Biochemist: A tryptophan on one of the target's strands faces our binder, a 65-residue minibinder. The target is a C-type lysozyme inhibitor domain-containing protein from Gammaproteobacteria.

Target sequence: MKPLWMTGALVLLSGCAHFMPTAQPQTLHYQCGTMPLTVTLNPGQKVDSVTFLLDGEPHTLPQVPAASGTRYSDDRYTFWSKGQQAFIVRGDRIIVNDCVLQ

Starting binder: SNAEERAAEKSRLINESYRMYLKTRREIEAAFADDPEDAGEKERQLETLEFGLDAMLAYINRAYQ

Structural biologist: Every structure and outcome here is computed, with nothing measured at the bench. That tryptophan, Trp80, shares the target's strands with hydrophobic Phe87, Val89 and Ile94 and positive Arg71 and Lys82. Its loops supply Ala67, Ser68, Asp92, Asn97 and Asp98. The binder lays two helices across this surface. Each trial is compared with the parent, meaning the best design so far.

Biochemist: Would ordering Arg62Glu give me a better binder than I have now?

Structural biologist: No, a far worse one is predicted. Arg62, on binder helix 2, has no consistent contact with the target, yet the glutamate variant cannot be placed reliably. The edit reverses a charge, but the contacts don't explain the loss.

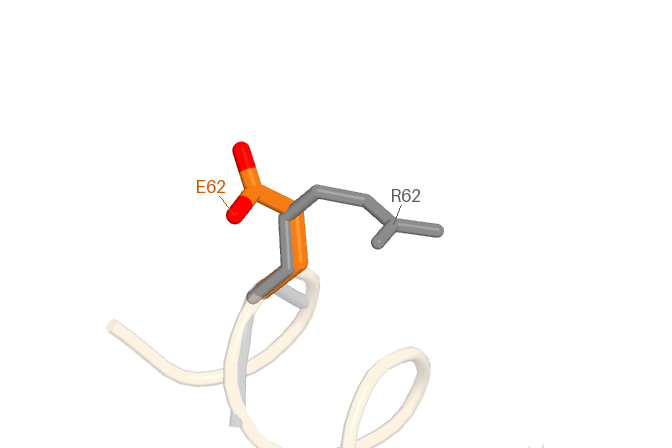
Arg62Glu overlaid on the parent's pose, with the old side chain gray and the new one orange; target residues, blue in close-ups, are too distant to appear. The close-ups each come from a single predicted structure, whose polar contacts are dashed; the text follows the consensus of the predictions, so the two can differ.

Biochemist: How does Ile14Leu stack up against the parent?

Structural biologist: Far ahead in predicted binding, so it becomes the parent. On helix 1, isoleucine rests against the target's Ile94, whereas leucine meets its Asn97. Leucine branches farther from the backbone and generally suits helices better, so both fit and helix stability may contribute.

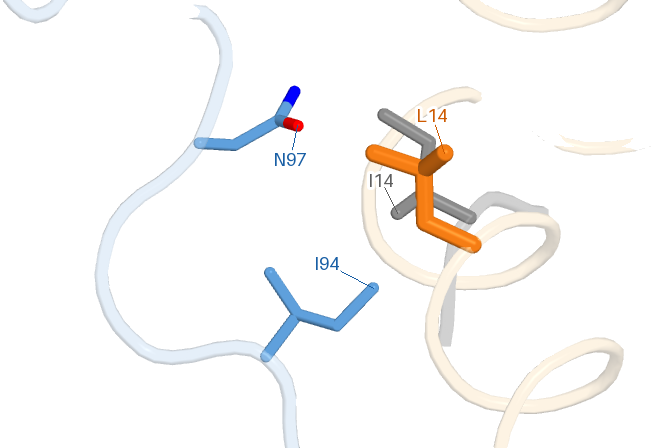
Ile14Leu with target residues Ile94 and Asn97.

Biochemist: How does Asn61Gly change affinity for the target?

Structural biologist: It is expected to lower it. Asn61, on helix 2, hydrogen-bonds to the target's Asn97, while glycine keeps no stable contact. Losing that bond may be the cost, along with glycine's tendency to loosen helices. The binder keeps Asn61.

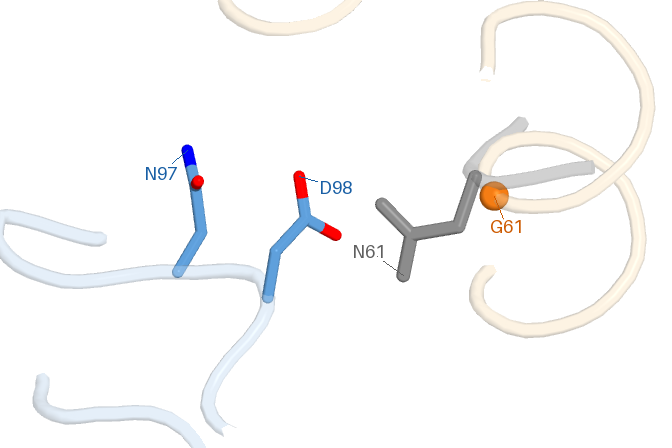
Asn61Gly with target residues Asn97 and Asp98.

Biochemist: Would Tyr21Leu give me a better binder?

Structural biologist: No, a much worse one, by prediction. Tyr21, on helix 1, hydrogen-bonds to the target's Arg71 and leans on its Trp80. Leucine holds neither, and binder Glu50 also loses touch with target Ala66. In this parent, the shorter side chain apparently cannot bridge the gap.

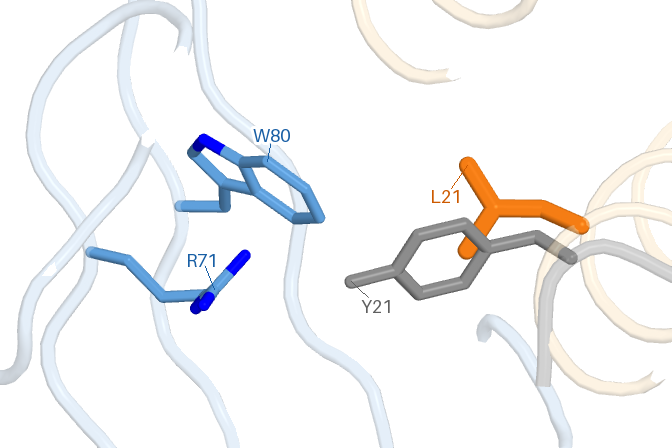
Tyr21Leu with target residues Arg71 and Trp80.

Biochemist: Where does Tyr18Lys stand against the parent?

Structural biologist: Far behind in computed binding. Tyr18 extends from helix 1 across the target's Phe87, Val89, Asp92 and Ile94. With lysine, no trustworthy arrangement of the complex emerges. A flexible, charged side chain is probably a poor substitute for a ring on this mostly hydrophobic patch, even with an aspartate nearby.

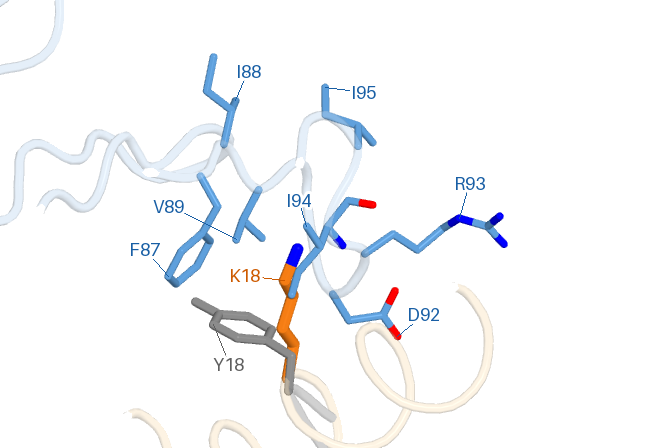
Tyr18Lys overlaid on the parent's pose, with target residues including Phe87, Val89, Asp92 and Ile94.

Biochemist: What does Tyr18Ile do to affinity?

Structural biologist: It sharply lowers the predicted affinity. Isoleucine is hydrophobic, like much of the patch beneath the tyrosine, but the binder's placement is again uncertain. That suggests hydrophobicity alone is insufficient, and that reach or shape matters.

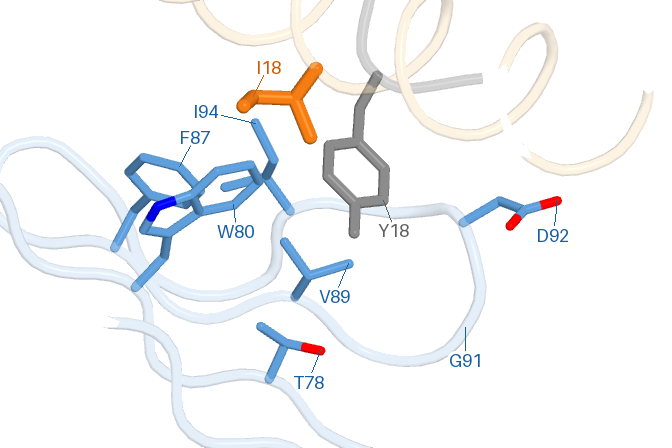
Tyr18Ile with target residues including Trp80, Phe87, Val89 and Ile94.

Biochemist: If I order Phe51Asp, do I get a better binder?

Structural biologist: Yes, a far better one is predicted, and it becomes the parent, retaining Leu14. On helix 2, phenylalanine simply lies against the target's Ser68. Aspartate hydrogen-bonds to that serine and forms a salt bridge with target Lys82, so it seems a better match for this polar spot. Elsewhere, binder Asn61 settles against target Asp98, while binder Lys10 loses its salt bridge to that residue and binder Glu50 leaves target Ala66.

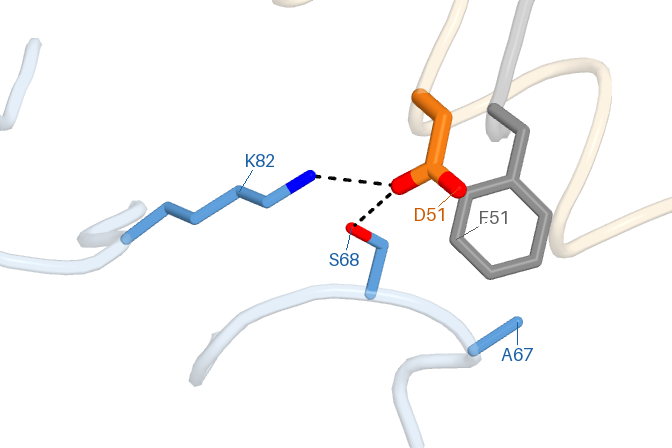
Phe51Asp with target residues Ala67, Ser68 and Lys82.

Biochemist: How does Tyr18Leu compare with this parent?

Structural biologist: Its modelled binding falls far behind. The tyrosine still covers the patch around target Val89, and the leucine variant finds no convincing position. Leucine is comfortable in helices, so isoleucine's weaker helix preference is unlikely to be the whole story. All three replacements point toward a need for the broad aromatic side chain.

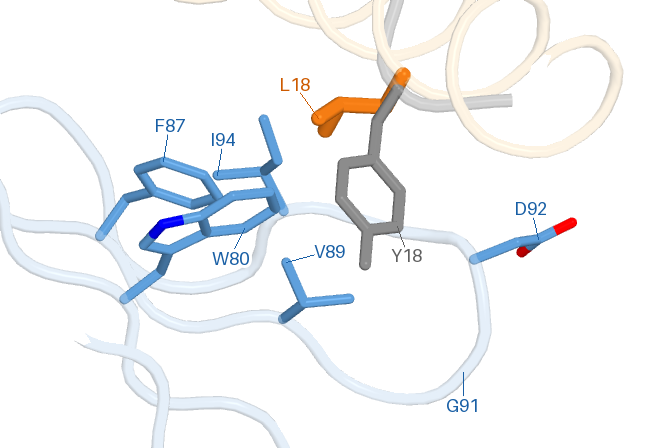
Tyr18Leu overlaid on the parent's pose, with target residues including Phe87, Val89 and Ile94.

Biochemist: How does Asp54Phe change affinity?

Structural biologist: It raises the predicted affinity, and the edit is carried forward. Asp54, on helix 2, touches only the target's Lys82. Phenylalanine keeps that contact and spreads onto the target's Trp80, Ser81 and Phe87. The gain plausibly comes from burying aromatic surface that the small, charged aspartate leaves uncovered.

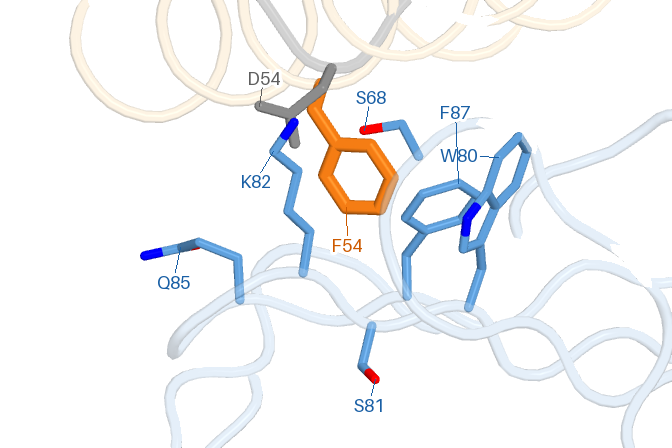
Asp54Phe with target residues including Trp80, Ser81, Lys82 and Phe87.

Biochemist: Would ordering Tyr21Leu on this parent give me a better binder?

Structural biologist: No, an equivalent one is expected, so the binder keeps Tyr21. The hydrogen bond to target Arg71 still goes, but now leucine reaches target Trp80, as does binder Tyr18. Since the earlier trial of this edit, the binder has acquired Asp51 and Phe54, whose contacts may make Tyr21 less necessary. The cost of an edit can depend on the sequence around it.

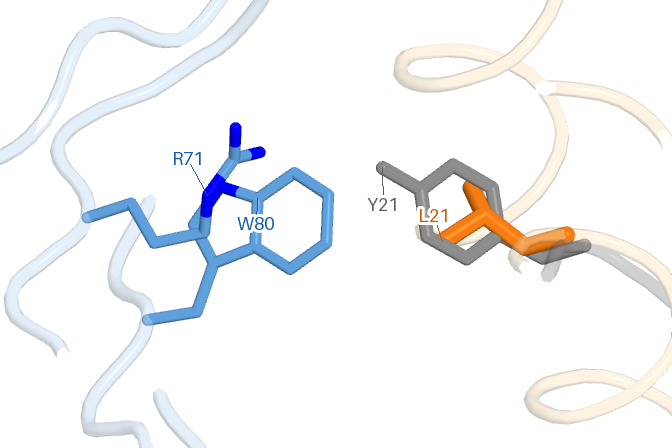
Tyr21Leu with Arg71 and Trp80 of the target.

Biochemist: How does Glu50Lys stack up?

Structural biologist: Far behind the parent in predicted binding. From helix 2, Glu50 hydrogen-bonds to the target's backbone at Ala67 and Ser68, nestles against its Ala67 and Trp80, and forms a salt bridge with its Arg71. Lysine touches Trp80 and bonds to Ser68, but brings a positive charge toward that arginine, probably causing repulsion. Hydrogen bonds from binder Tyr21 to target Arg71 and from binder Asp51 to target Ser68 also disappear.

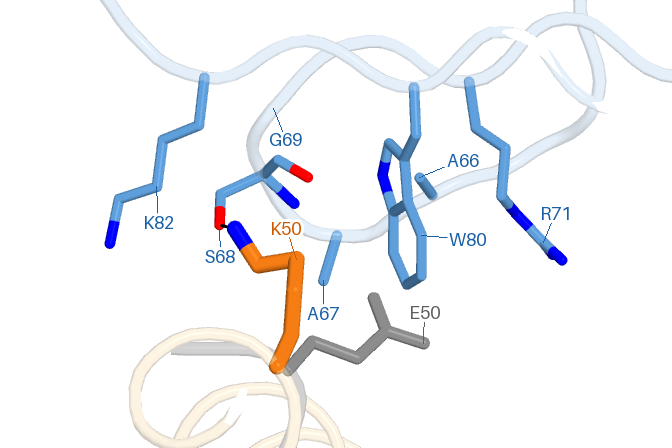
Glu50Lys with target residues including Ala67, Ser68, Arg71 and Trp80.

Biochemist: What happens to affinity with Leu46Ala?

Structural biologist: It is computed to stay about the same. Either side chain at this helix 2 position only grazes the target's Ala67, so there seems little to lose by shortening it. The parent stays.

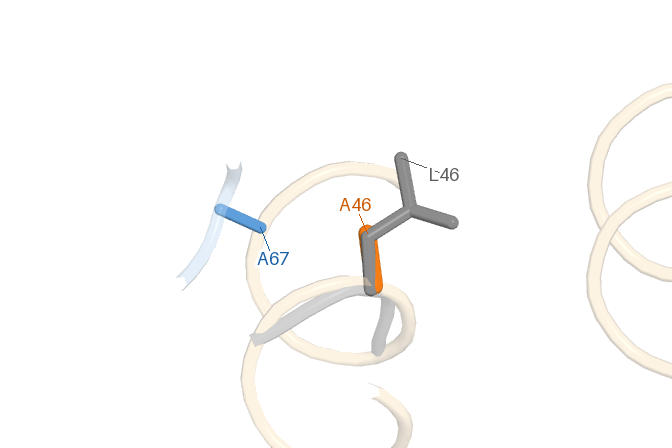
Leu46Ala with target residue Ala67.

Biochemist: Would Asn61His get me a better binder?

Structural biologist: No, a comparable one is predicted, and the edit is left out. Asparagine hydrogen-bonds to target Asn97 and touches target Asp98. Histidine both touches and bonds to Asp98, and binder Lys10 regains its salt bridge there. Unlike glycine, histidine appears to trade one polar contact for another.

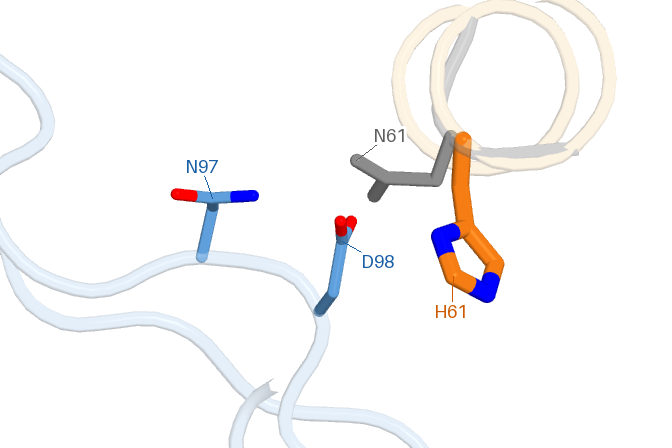
Asn61His with target residues Asn97 and Asp98.

Biochemist: How does Arg19Leu fare against the parent?

Structural biologist: Roughly level in modelled binding, so the parent stands. Arg19, on helix 1, forms a salt bridge with the target's Asp92 but also sits near its positive Arg93. Leucine still rests against Asp92 and sheds both the attraction and the repulsion, which may roughly cancel.

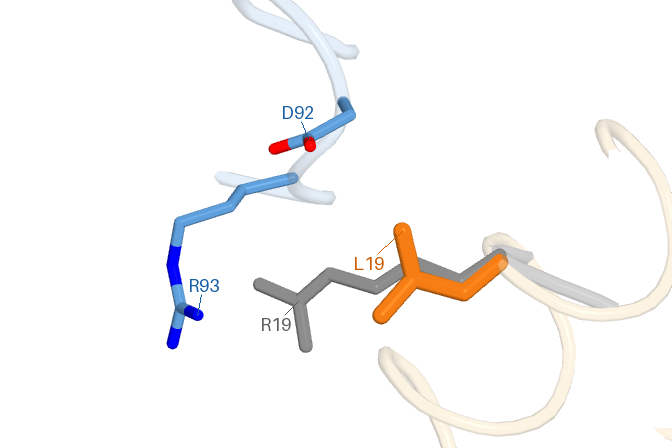
Arg19Leu with target residues Asp92 and Arg93.

Biochemist: How does Glu50Ile affect affinity?

Structural biologist: It probably leaves it unchanged, going by the prediction, so the glutamate stays. Isoleucine fits against the target's Ala67, Ser68 and Trp80 without the backbone hydrogen bonds or salt bridge. Binder Tyr21 and Asn61 also lose their hydrogen bonds, and binder Leu53 comes off Trp80. The contacts don't fully explain this tolerance, but nonpolar packing may compensate, and isoleucine avoids lysine's positive charge.

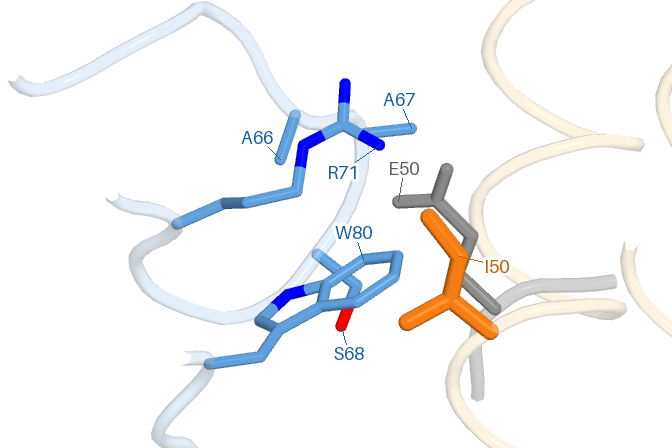
Glu50Ile with target residues including Ala67, Ser68, Arg71 and Trp80.

Biochemist: Would ordering Leu22Gly give me a better binder?

Structural biologist: No, an equivalent one is expected, and the parent is kept. Leu22, on helix 1, touches target Asp92, a contact glycine gives up. Meanwhile binder Tyr18 gains contact with target Trp80, and binder Arg25 is no longer close to the like charge of target Arg71. Those shifts may offset the loss.

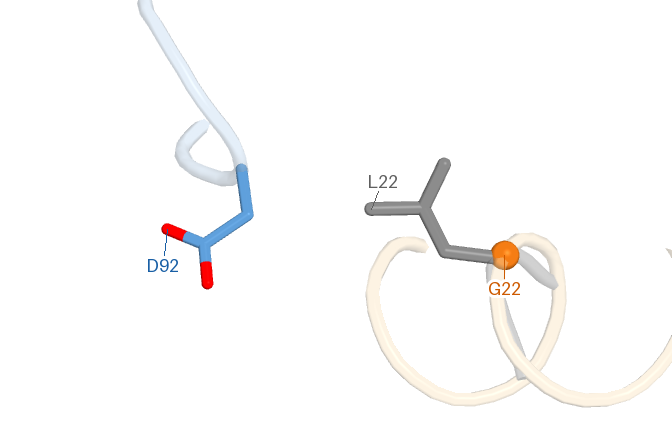
Leu22Gly with target residue Asp92.

Biochemist: Which design ranks highest overall?

Structural biologist: The Ile14Leu/Phe51Asp/Asp54Phe variant. It is predicted to bind far better than the start, with a confidently modelled interface.

Its sequence: SNAEERAAEKSRLLNESYRMYLKTRREIEAAFADDPEDAGEKERQLETLEDGLFAMLAYINRAYQ

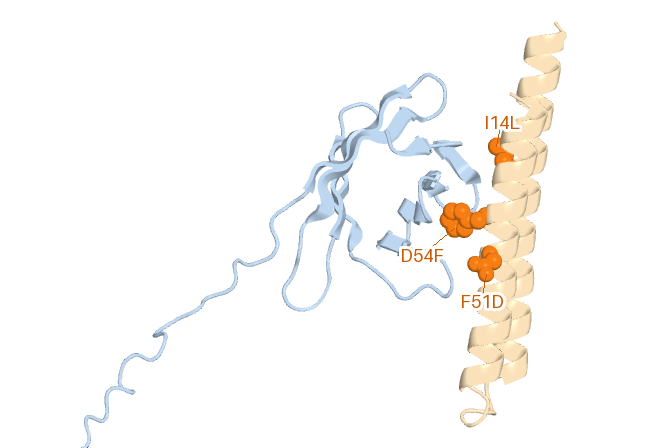
The whole final complex, with the target pale blue, the binder pale orange and the side chains that differ from the start as orange spheres.

Biochemist: So what does this target want from a binder?

Structural biologist: The predictions favor aromatic rings over the target's hydrophobic strand residues, with polar partners around them. On the binder, that means tyrosine at 18 over target Phe87, Val89 and Ile94, and phenylalanine at 54 against target Trp80 and Phe87. They prefer leucine to isoleucine at binder position 14, aspartate at 51 to engage target Ser68 and Lys82, and a hydrogen-bonding side chain, asparagine or histidine, at binder position 61.

Tyrosine is the safer choice at binder position 21, since leucine keeps pace only in the parent carrying Asp51 and Phe54. Position 50 accepts glutamate or isoleucine, and 19, 22 and 46 each tolerate the one replacement tried. The predictions argue against lysine or aliphatic side chains at 18, glycine at 61, glutamate at 62, and a positive charge at 50, where the binder faces the target's Arg71.